An antibody on a charged and greasy face of archaeal Rpo11

Picture a protein surface that will not settle on one kind of chemistry. Aromatic and aliphatic side chains sit on its strands, and acids and lysines are scattered between them and along a neighbouring loop. A binder has to cover the greasy patches, find partners for the polar groups, and avoid setting its own charges against like charges. That was the problem posed by this site on Rpo11, a subunit of the archaeal RNA polymerase, here from Candidatus Micrarchaeum. The binder was an antibody Fv, one heavy and one light variable domain. All the structures and all the binding outcomes described here came from a prediction model; none was measured at the bench.

The target chain: MELNFKKDESKELMIEFDTGDLTLPDLIADRLNKNGDVSFAGVYKEHPEIGKPMLVIKTEKKKAREVLQKALEDIEGECEEMKDKLDKLQKRSK

The starting antibody, heavy chain and then light chain: VH: EVQLQQSGPELVKPGASVKMSCKASGYTFTDYYIHWNKQSHGKSLEWIGYIDTEDGSKGYNHKFKGKATLTVDKSSSTAYMDVRTLTSEDSAVYYCGREEGGALDYWGQGTTLTVSS VL: DVLMTQTPLSLPVSLGDQASISCRSSQTVDENSWSNTLEWYLQKPGQSPKLLIYKVSNRFSGVPDRFSGSGSGTDFTLKISRVEAEDLGVYYCFQNYYGIATFGGGTKLEIK

Predicted complex (target, then binder):
Amino acid sequence: MELNFKKDESKELMIEFDTGDLTLPDLIADRLNKNGDVSFAGVYKEHPEIGKPMLVIKTEKKKAREVLQKALEDIEGECEEMKDKLDKLQKRSK
Amino acid sequence: EVQLQQSGPELVKPGASVKMSCKASGYTFTDYYIHWNKQSHGKSLEWIGYIDTEDGSKGYNHKFKGKATLTVDKSSSTAYMDVRTLTSEDSAVYYCGREEGGALDYWGQGTTLTVSS
Amino acid sequence: DVLMTQTPLSLPVSLGDQASISCRSSQTVDENSWSNTLEWYLQKPGQSPKLLIYKVSNRFSGVPDRFSGSGSGTDFTLKISRVEAEDLGVYYCFQNYYGIATFGGGTKLEIK
């Protein structure tokens, strides 16, 4: 997966994903929208059918990169929690 | 011909929710974003959000996050907007519009929502 | 947030006058972008808004050539060379910034 930072400013990020799959950028946008400092988080394509998705992030006070990093850490933590529960199920079955 | 037909007027009580519709015809529904806009009586237009009609991806004006929810039904070429926890401040005409090249080139006729006790 | 400021708020005219409406955005428009565009709409009394001008200066299909849009950067103007009765209503500038849409406050064109 390759990312193109079309805009990288203190309170605004625009990140183009090199795939047409919106699953990951939409998940990130959904997480970002739970943060009260985020004034906008959404995925946009110039051409809904064939364009590359652009994740657009705007923040009010905090740096957009820091807010994005926090959202990614939260997603990672949820994945680790699920992996831990799966590991416990495997030990129980033995 | 391109047409966006919105659902009829709604009269509801405070605290309720309403789901209004925007049915598209005359074009390939999944090729264009749908935007929703609010206009309180005598006031300017105010943008609510957009929805990608192909996969349901959406972006909201911060003012309407948690208040409005946008969905689509591709099989019926219909976009929906749910507005929850209604107050008198939600009384307005609501418009859907099709985005083509950045512009809202075709608009629905509007749905009038009246919230009164 | 993108802020769009229109002036004047009300523009009384006589039929046949030239009219000029200004719009200023807090966000620079890129007229060569499909994702950062500026438009003008007319909302006649009792009607839905209708597209007049897209991408700063392009007239939408069926819009008379007495309407013209111009501007660059953050400052934009809609001009009507000879106002007719069907031109009365509220004019809105609008910016689409990578899906983030913002309307100006509107300018009411009315008979004085």
């Amino acid at each position: 997966m390759e990312l193109n930072f079309k805009k990288d400013e203190s309170k605004e990020l625009m990140i183009e994903f090199d795939t047409g799959d919106l699953t990951l950028p939409d998940l990130i946008a959904d997480r970002l929208n739970k943060n009260g400092d985020v004034s906008f988080a959404g995925v946009y394509k110039e051409h809904p059918e064939i364009g590359k998705p652009m994740l657009v992030i705007k923040t009010e006070k905090k740096k957009a990169r820091e807010v994005l990093q926090k959202a990614l850490e939260d997603i990672e933590g949820e994945c680790e929690e699920m992996k831990d529960k799966l590991d416990k199920l495997q030990k129980r079955s033995k | 011909e391109v047409q966006l037909q919105q659902s009829g007027p709604e009269l509801v009580k405070p605290g309720a929710s309403v789901k209004m519709s925007c049915k598209a015809s005359g074009y390939t529904f999944t090729d264009y974003y749908i935007h929703w806009n609010k206009q309180s009586h005598g006031k300017s237009l105010e943008w609510i959000g957009y929805i990608d009609t192909e996969d349901g991806s959406k972006g909201y004006n911060h003012k309407f996050k948690g208040k409005a929810t946008l969905t689509v039904d591709k099989s019926s070429s219909t976009a929906y907007m749910d507005v929850r926890t209604l107050t008198s401040e939600d009384s307005a005409v609501y418009y859907c519009g099709r985005e083509e090249g950045g512009a809202l080139d075709y608009w629905g006729q509007g749905t009038t929502l009246t919230v009164s006790s | 947030d993108v802020l769009m400021t229109q002036t004047p708020l009300s523009l009384p005219v006589s039929l046949g006058d030239q009219a000029s409406i200004s719009c200023r955005s807090s966000q620079t428009v890129d007229e060569n972008s499909w994702s950062n565009t500026l438009e003008w709409y007319l909302q006649k009394p009792g009607q839905s808004p209708k597209l007049l001008i897209y991408k700063v200066s392009n007239r939408f299909s069926g819009v008379p050539d007495r309407f013209s849009g111009s501007g660059s950067g953050t400052d934009f103007t809609l001009k009507i060379s000879r106002v007719e009765a069907e031109d009365l209503g509220v004019y809105y500038c609008f910016q689409n910034y990578y899906g983030i849409a913002t309307f100006g406050g509107g300018t009411k064109l009315e008979i004085k």

Residues were numbered straight along each chain, not by an antibody scheme. In the starting model, the heavy chain covered target Phe40, Tyr44 and the loop from Lys45 to Glu49, and also reached the helix residues Leu22 and Asp26. The light chain sat over Lys7, Glu12 and Met14, with Trp34 against Glu46. Each candidate was made from the best design so far, which I will call the template.

The first candidate was heavy Tyr50Glu/light Tyr98Leu, and it was predicted to bind more weakly than the starting antibody, which stayed the template. Heavy Tyr50, in CDR-H2, had lain against target Phe40 and Tyr44, with its side chain hydrogen-bonded to the backbone of Val43. Light Tyr98, in CDR-L3, had covered Met14. The model could not place the new antibody reliably, so there were no new contacts to read. A charged glutamate is probably a poor stand-in for an aromatic ring beside Phe40, but the two swaps came together and their shares cannot be separated.

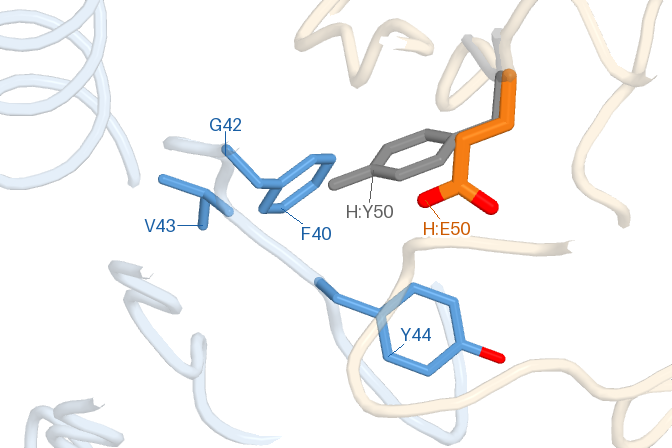
Heavy Tyr50Glu laid onto the earlier design's pose, with the old side chain in gray, the new one in orange and target residues Phe40, Gly42, Val43 and Tyr44 in blue. Dashes in these pictures mark polar contacts in a single prediction; the text follows the consensus of the predictions, so the two can differ.

Next came heavy Glu54Tyr/light Tyr98Phe. This pair was predicted to bind far more tightly, and it became the template. Heavy Glu54, in CDR-H2, had made no steady contact; Tyr54 lay against target Pro48 and Glu49. Light Phe98 kept Met14 and added Met54. Nearby, heavy Asp52 and Asp55 both formed salt bridges with target Lys45, and Asp55 was no longer crowded against Asp26. One likely reason is that an acid near Glu49 had given way to a neutral ring that could cover the loop. Still, this candidate alone could not divide the credit between the two swaps.

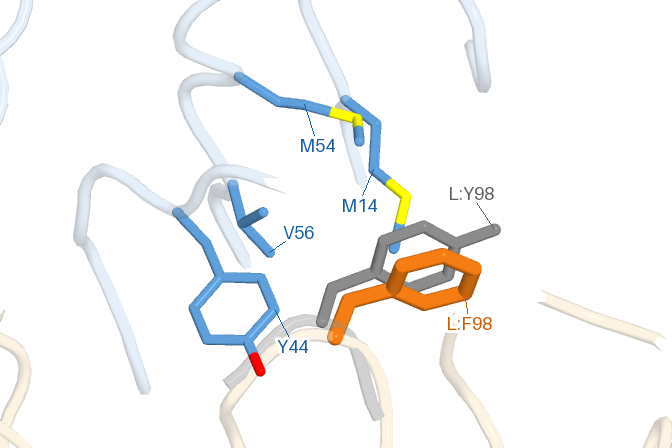
Light Tyr98Phe, shown with target residues Met14, Tyr44, Met54 and Val56.

On that template, heavy Glu99Ile was predicted to bind far more weakly, and it was set aside. Glu99, in CDR-H3, had held a hydrogen bond to target Tyr44. With isoleucine the model offered no dependable placement. The simplest inference is that an aliphatic side chain cannot replace that polar partner.

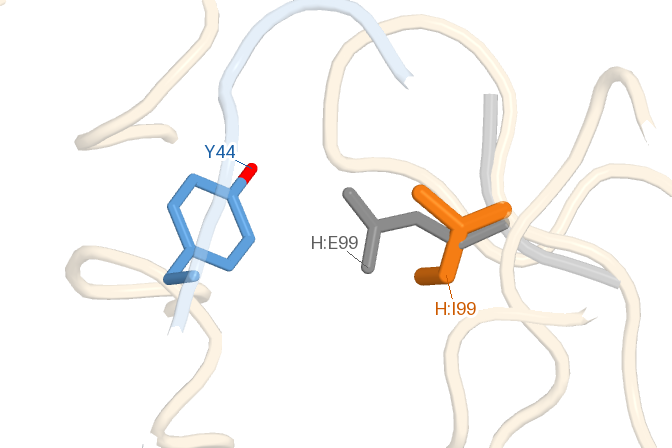
Heavy Glu99Ile, shown with target residue Tyr44.

Heavy Tyr33Glu followed. It too was predicted to bind far more weakly, so the template was unchanged. Tyr33, in CDR-H1, had rested on target Tyr44 and Pro48 while its side chain hydrogen-bonded to the backbone of Lys45. The glutamate version had no trustworthy pose. Glutamate brings a charge and lacks the ring, which probably suits Tyr44 and Pro48 badly, even with a lysine close by.

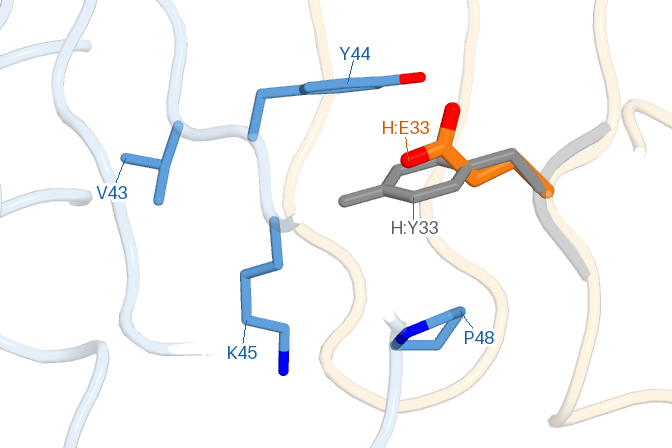
Heavy Tyr33Glu laid onto the earlier design's pose, shown with target residues Val43, Tyr44, Lys45 and Pro48.

The next candidate was heavy Tyr50Phe/heavy Gly59Ser, and again the prediction was far weaker binding, with the template kept. Phenylalanine keeps the ring of Tyr50 but not its hydroxyl, and so cannot make the side-chain hydrogen bond to the backbone of Val43. That loss may have mattered. But Gly59, which had only a marginal contact with target Phe40, changed at the same time, and the pose could not be relied on, so the blame stays shared.

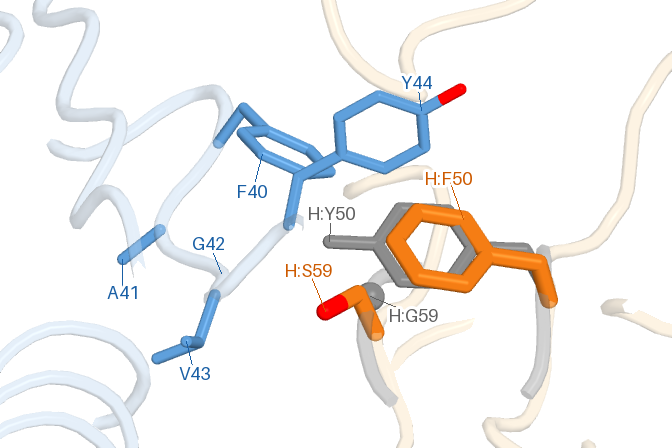
Heavy Tyr50Phe/Gly59Ser, shown with target residues Phe40, Ala41, Gly42, Val43 and Tyr44.

Then came heavy Asp55Ser. It was predicted to bind more tightly, and it was carried forward as the template. The contacts do not explain this. Asp55 had packed on target Leu22 and paired with Lys45; Ser55 only grazed Leu22, and the salt bridge from heavy Asp52 to Lys45 disappeared as well. Perhaps a small neutral side chain simply pays less than an acid to leave water here, but that is a guess. The useful lesson is that a salt bridge in a model is not always worth what it seems.

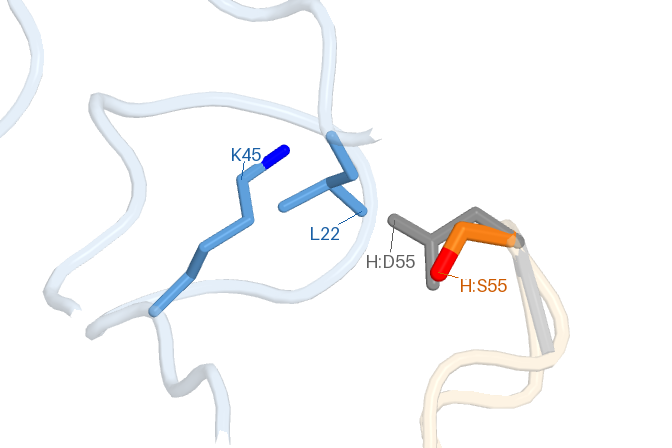
Heavy Asp55Ser, shown with target residues Leu22 and Lys45.

Heavy Asp52Asn was tried on the new template. It was also predicted to bind more tightly, and it took over as the template. Asp52 had been packing on target Pro48; Asn52 kept that contact, and its side chain added a hydrogen bond to the Pro48 backbone. Around it, heavy Asp31 moved from an unfavourable closeness to Glu49 to a hydrogen bond with His47, heavy Tyr54 gained one to Glu49, and light Tyr97 reached Lys58. Removing a negative charge near a loop that carries Glu49 plausibly helped.

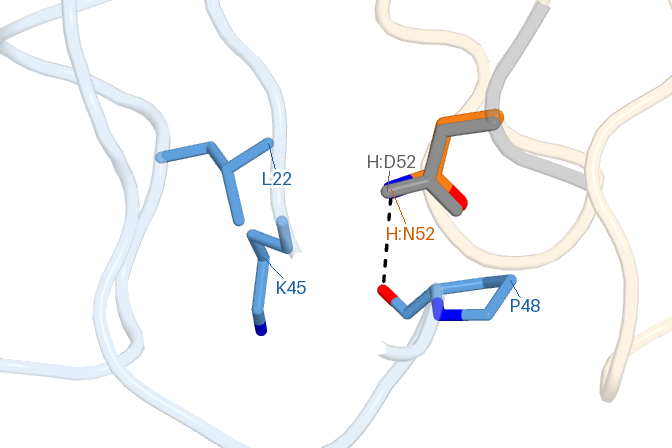
Heavy Asp52Asn, shown with target residues Leu22, Lys45 and Pro48.

Position 33 came up again with heavy Tyr33Trp, which was predicted to bind far more weakly and was not kept. Tryptophan is aromatic, yet the model found no convincing placement for the complex. It is larger than tyrosine and lacks the hydroxyl, so it may neither fit between target Tyr44 and Pro48 nor replace the bond to the Lys45 backbone.

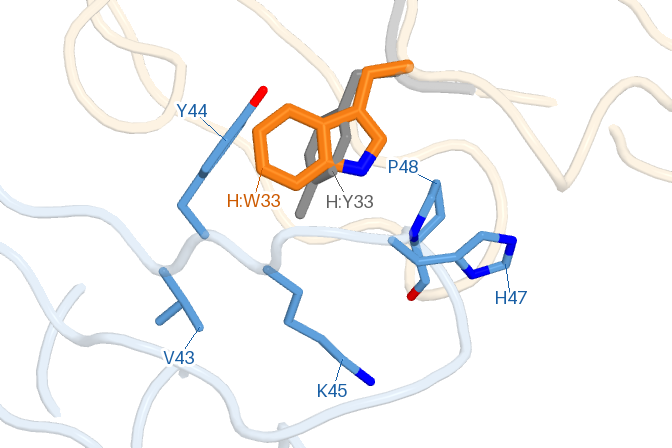
Heavy Tyr33Trp laid onto the earlier design's pose, shown with target residues Val43, Tyr44, Lys45, His47 and Pro48.

Heavy Ser57Met was predicted to bind more weakly, and the template stood. Ser57, in CDR-H2, had made a hydrogen bond to target Asp26. Met57 gave that up and packed on Leu22, Asp26 and Val43 instead. More surface was covered, but probably at the cost of leaving a charged aspartate against a greasy side chain.

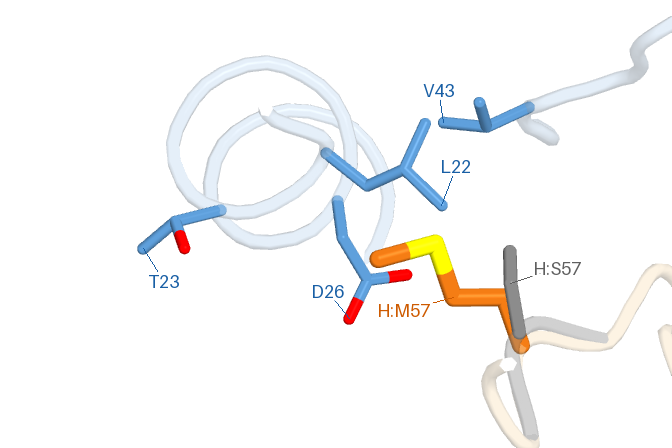
Heavy Ser57Met, shown with target residues Leu22, Thr23, Asp26 and Val43.

On the light chain, Ser33Asp was predicted to bind about as tightly as the template, and it was not adopted. Ser33, in CDR-L1, had no steady partner, while Asp33 formed a salt bridge with target Lys7. The attraction may have been offset by the cost of drawing both charges out of water.

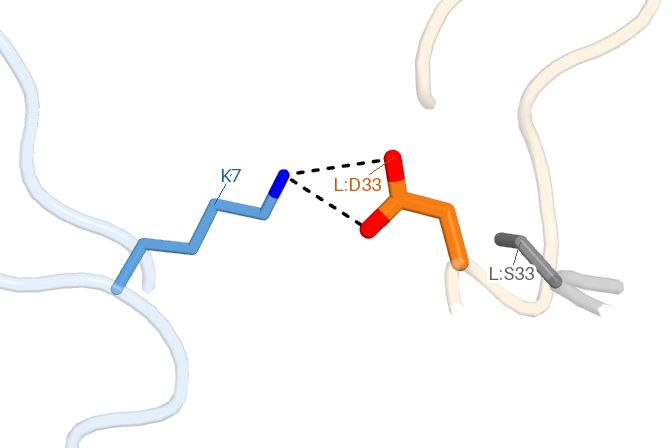
Light Ser33Asp, shown with target residue Lys7.

Light Tyr97Trp was predicted to bind more weakly, leaving the template in place. Tyr97, in CDR-L3, had hydrogen-bonded to target Lys7 and Glu12 while packing on Glu12, Met14 and Lys58. Trp97 kept the packing and added Val56, and light Phe98 regained Met54, but both hydrogen bonds were gone. Extra aromatic surface apparently did not make up for the lost polar contacts.

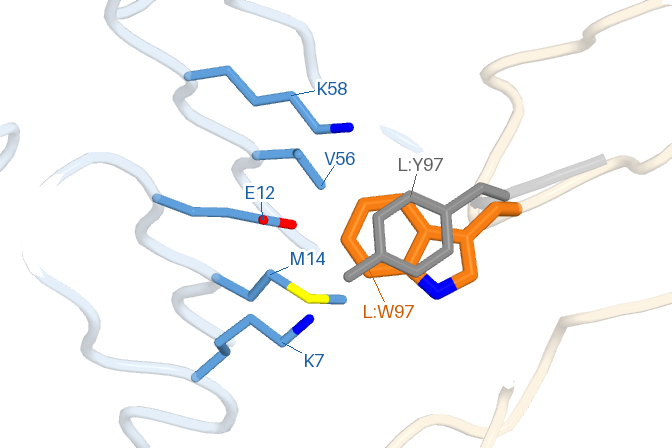
Light Tyr97Trp, shown with target residues Lys7, Glu12, Met14, Val56 and Lys58.

Heavy Tyr33Leu/light Ser35Thr was predicted to bind far more weakly, and it was dropped. Leucine has neither the ring that met target Tyr44 and Pro48 nor a hydroxyl for the Lys45 backbone. Light Ser35 had made only a slight contact with Tyr44. No reliable pose emerged, and the pair cannot be strictly untangled, though the result agrees with the other swaps at heavy 33.

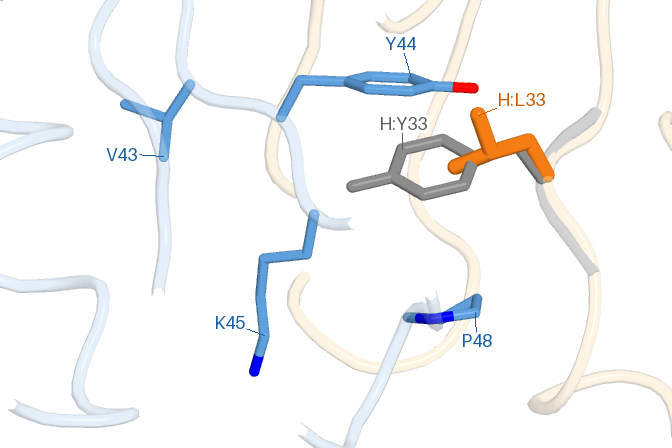
Heavy Tyr33Leu laid onto the earlier design's pose, shown with target residues Val43, Tyr44, Lys45 and Pro48.

With heavy Tyr50Leu/heavy Tyr54Leu the prediction was far weaker binding, and the template held. This time the contacts could be read. Leu50 kept target Tyr44 but lost Phe40 and the bond to the Val43 backbone. Leu54 still packed on Pro48 and Glu49 but lost its hydrogen bond to Glu49. Heavy Asp31 slipped from His47 back towards Glu49, and light Tyr97 let go of Lys58. Leucine is greasy but has no hydroxyl, which fits the losses at both positions without saying which cost more.

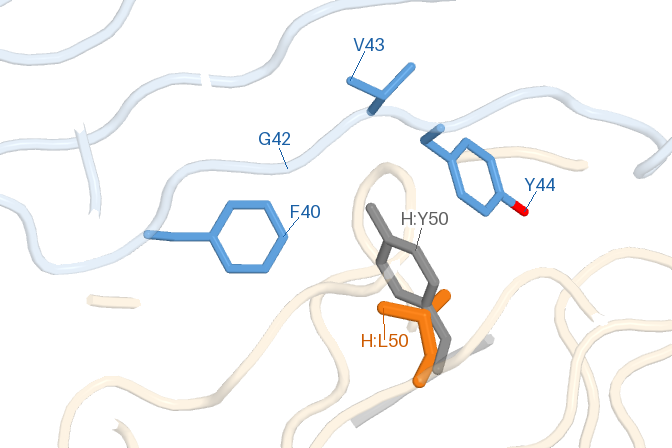
Heavy Tyr50Leu, shown with target residues Phe40, Gly42, Val43 and Tyr44.

Heavy Asn52Trp/heavy Tyr54Thr was likewise predicted to bind far more weakly, and it went no further. Trp52 packed broadly, on target Leu22, Lys45 and Pro48, but lost the hydrogen bond to the Pro48 backbone. Thr54 barely met Glu49. Heavy Asp31 again sat near Glu49 instead of bonding to His47, and heavy Lys65 no longer packed on Asn33. A bulky ring at 52 probably could not make up for the one missing at 54, though the pair was tested only together.

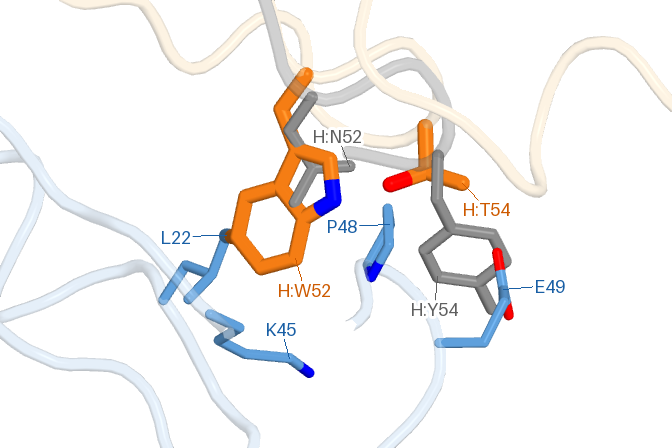
Heavy Asn52Trp/Tyr54Thr, shown with target residues Leu22, Lys45, Pro48 and Glu49.

Light Phe98Tyr put the original residue back, and it was predicted to bind about as tightly as the template, which was retained. Either ring packed on target Met14, so the hydroxyl seemed to matter little. This also hints that heavy Glu54Tyr supplied much of the earlier large gain, though the surrounding design had changed since then.

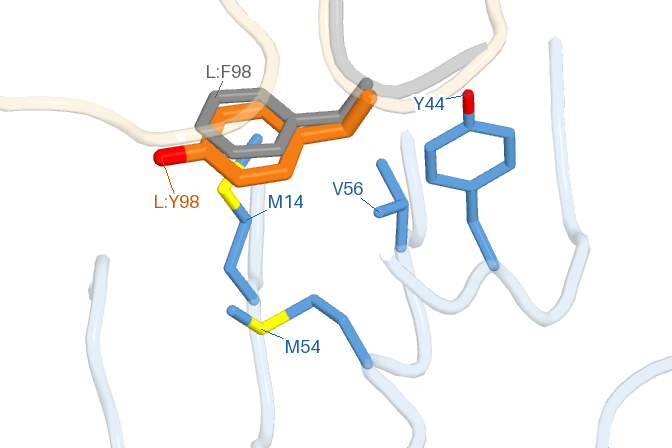
Light Phe98Tyr, shown with target residues Met14, Tyr44, Met54 and Val56.

That was the end of the series, and the best design was the template set by heavy Asp52Asn. It differed from the starting antibody by heavy Asp52Asn, Glu54Tyr and Asp55Ser and light Tyr98Phe, and it was predicted to bind far more tightly than the start.

The best design, heavy chain and then light chain: VH: EVQLQQSGPELVKPGASVKMSCKASGYTFTDYYIHWNKQSHGKSLEWIGYINTYSGSKGYNHKFKGKATLTVDKSSSTAYMDVRTLTSEDSAVYYCGREEGGALDYWGQGTTLTVSS VL: DVLMTQTPLSLPVSLGDQASISCRSSQTVDENSWSNTLEWYLQKPGQSPKLLIYKVSNRFSGVPDRFSGSGSGTDFTLKISRVEAEDLGVYYCFQNYFGIATFGGGTKLEIK

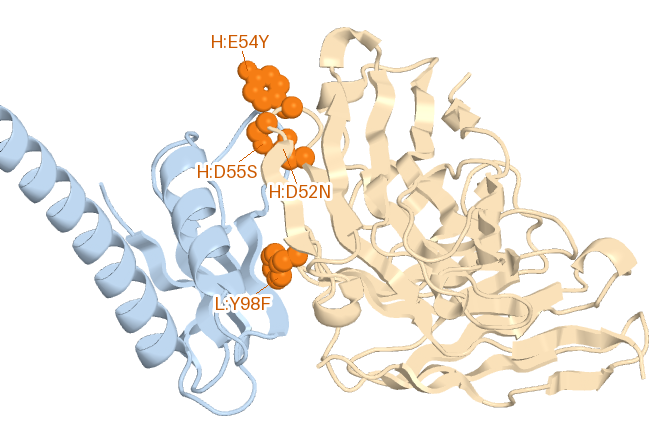
The whole final complex, with the target in pale blue, the binder in pale orange and the side chains that differ from the start as orange spheres.

So what does this target want from a binder? The predictions favor tyrosine at heavy 33, over target Tyr44 and Pro48; glutamate, tryptophan and leucine all fared far worse there, the leucine alongside a second swap. They also favor tyrosine at heavy 50, against Phe40 and Tyr44, although every alternative there was tested with a partner. Both positions seem to need a ring and a hydroxyl together. Heavy 99 wants a polar partner for Tyr44, and glutamate served far better than isoleucine. Heavy 57 does better with a small hydroxyl facing Asp26 than with a greasy chain.

Along the Lys45 to Glu49 loop, the predictions favor neutral side chains: asparagine at heavy 52, serine at 55 and, with less certainty because it was never tested alone, tyrosine at 54. On the light chain, tyrosine at 97 should keep its hydrogen bonds to Lys7 and Glu12, and 98 accepts phenylalanine or tyrosine over Met14. What to avoid is extra acid near Glu49 and Asp26, and bulk or grease that costs a hydrogen bond. An added salt bridge, as at light 33, should not be counted on to help.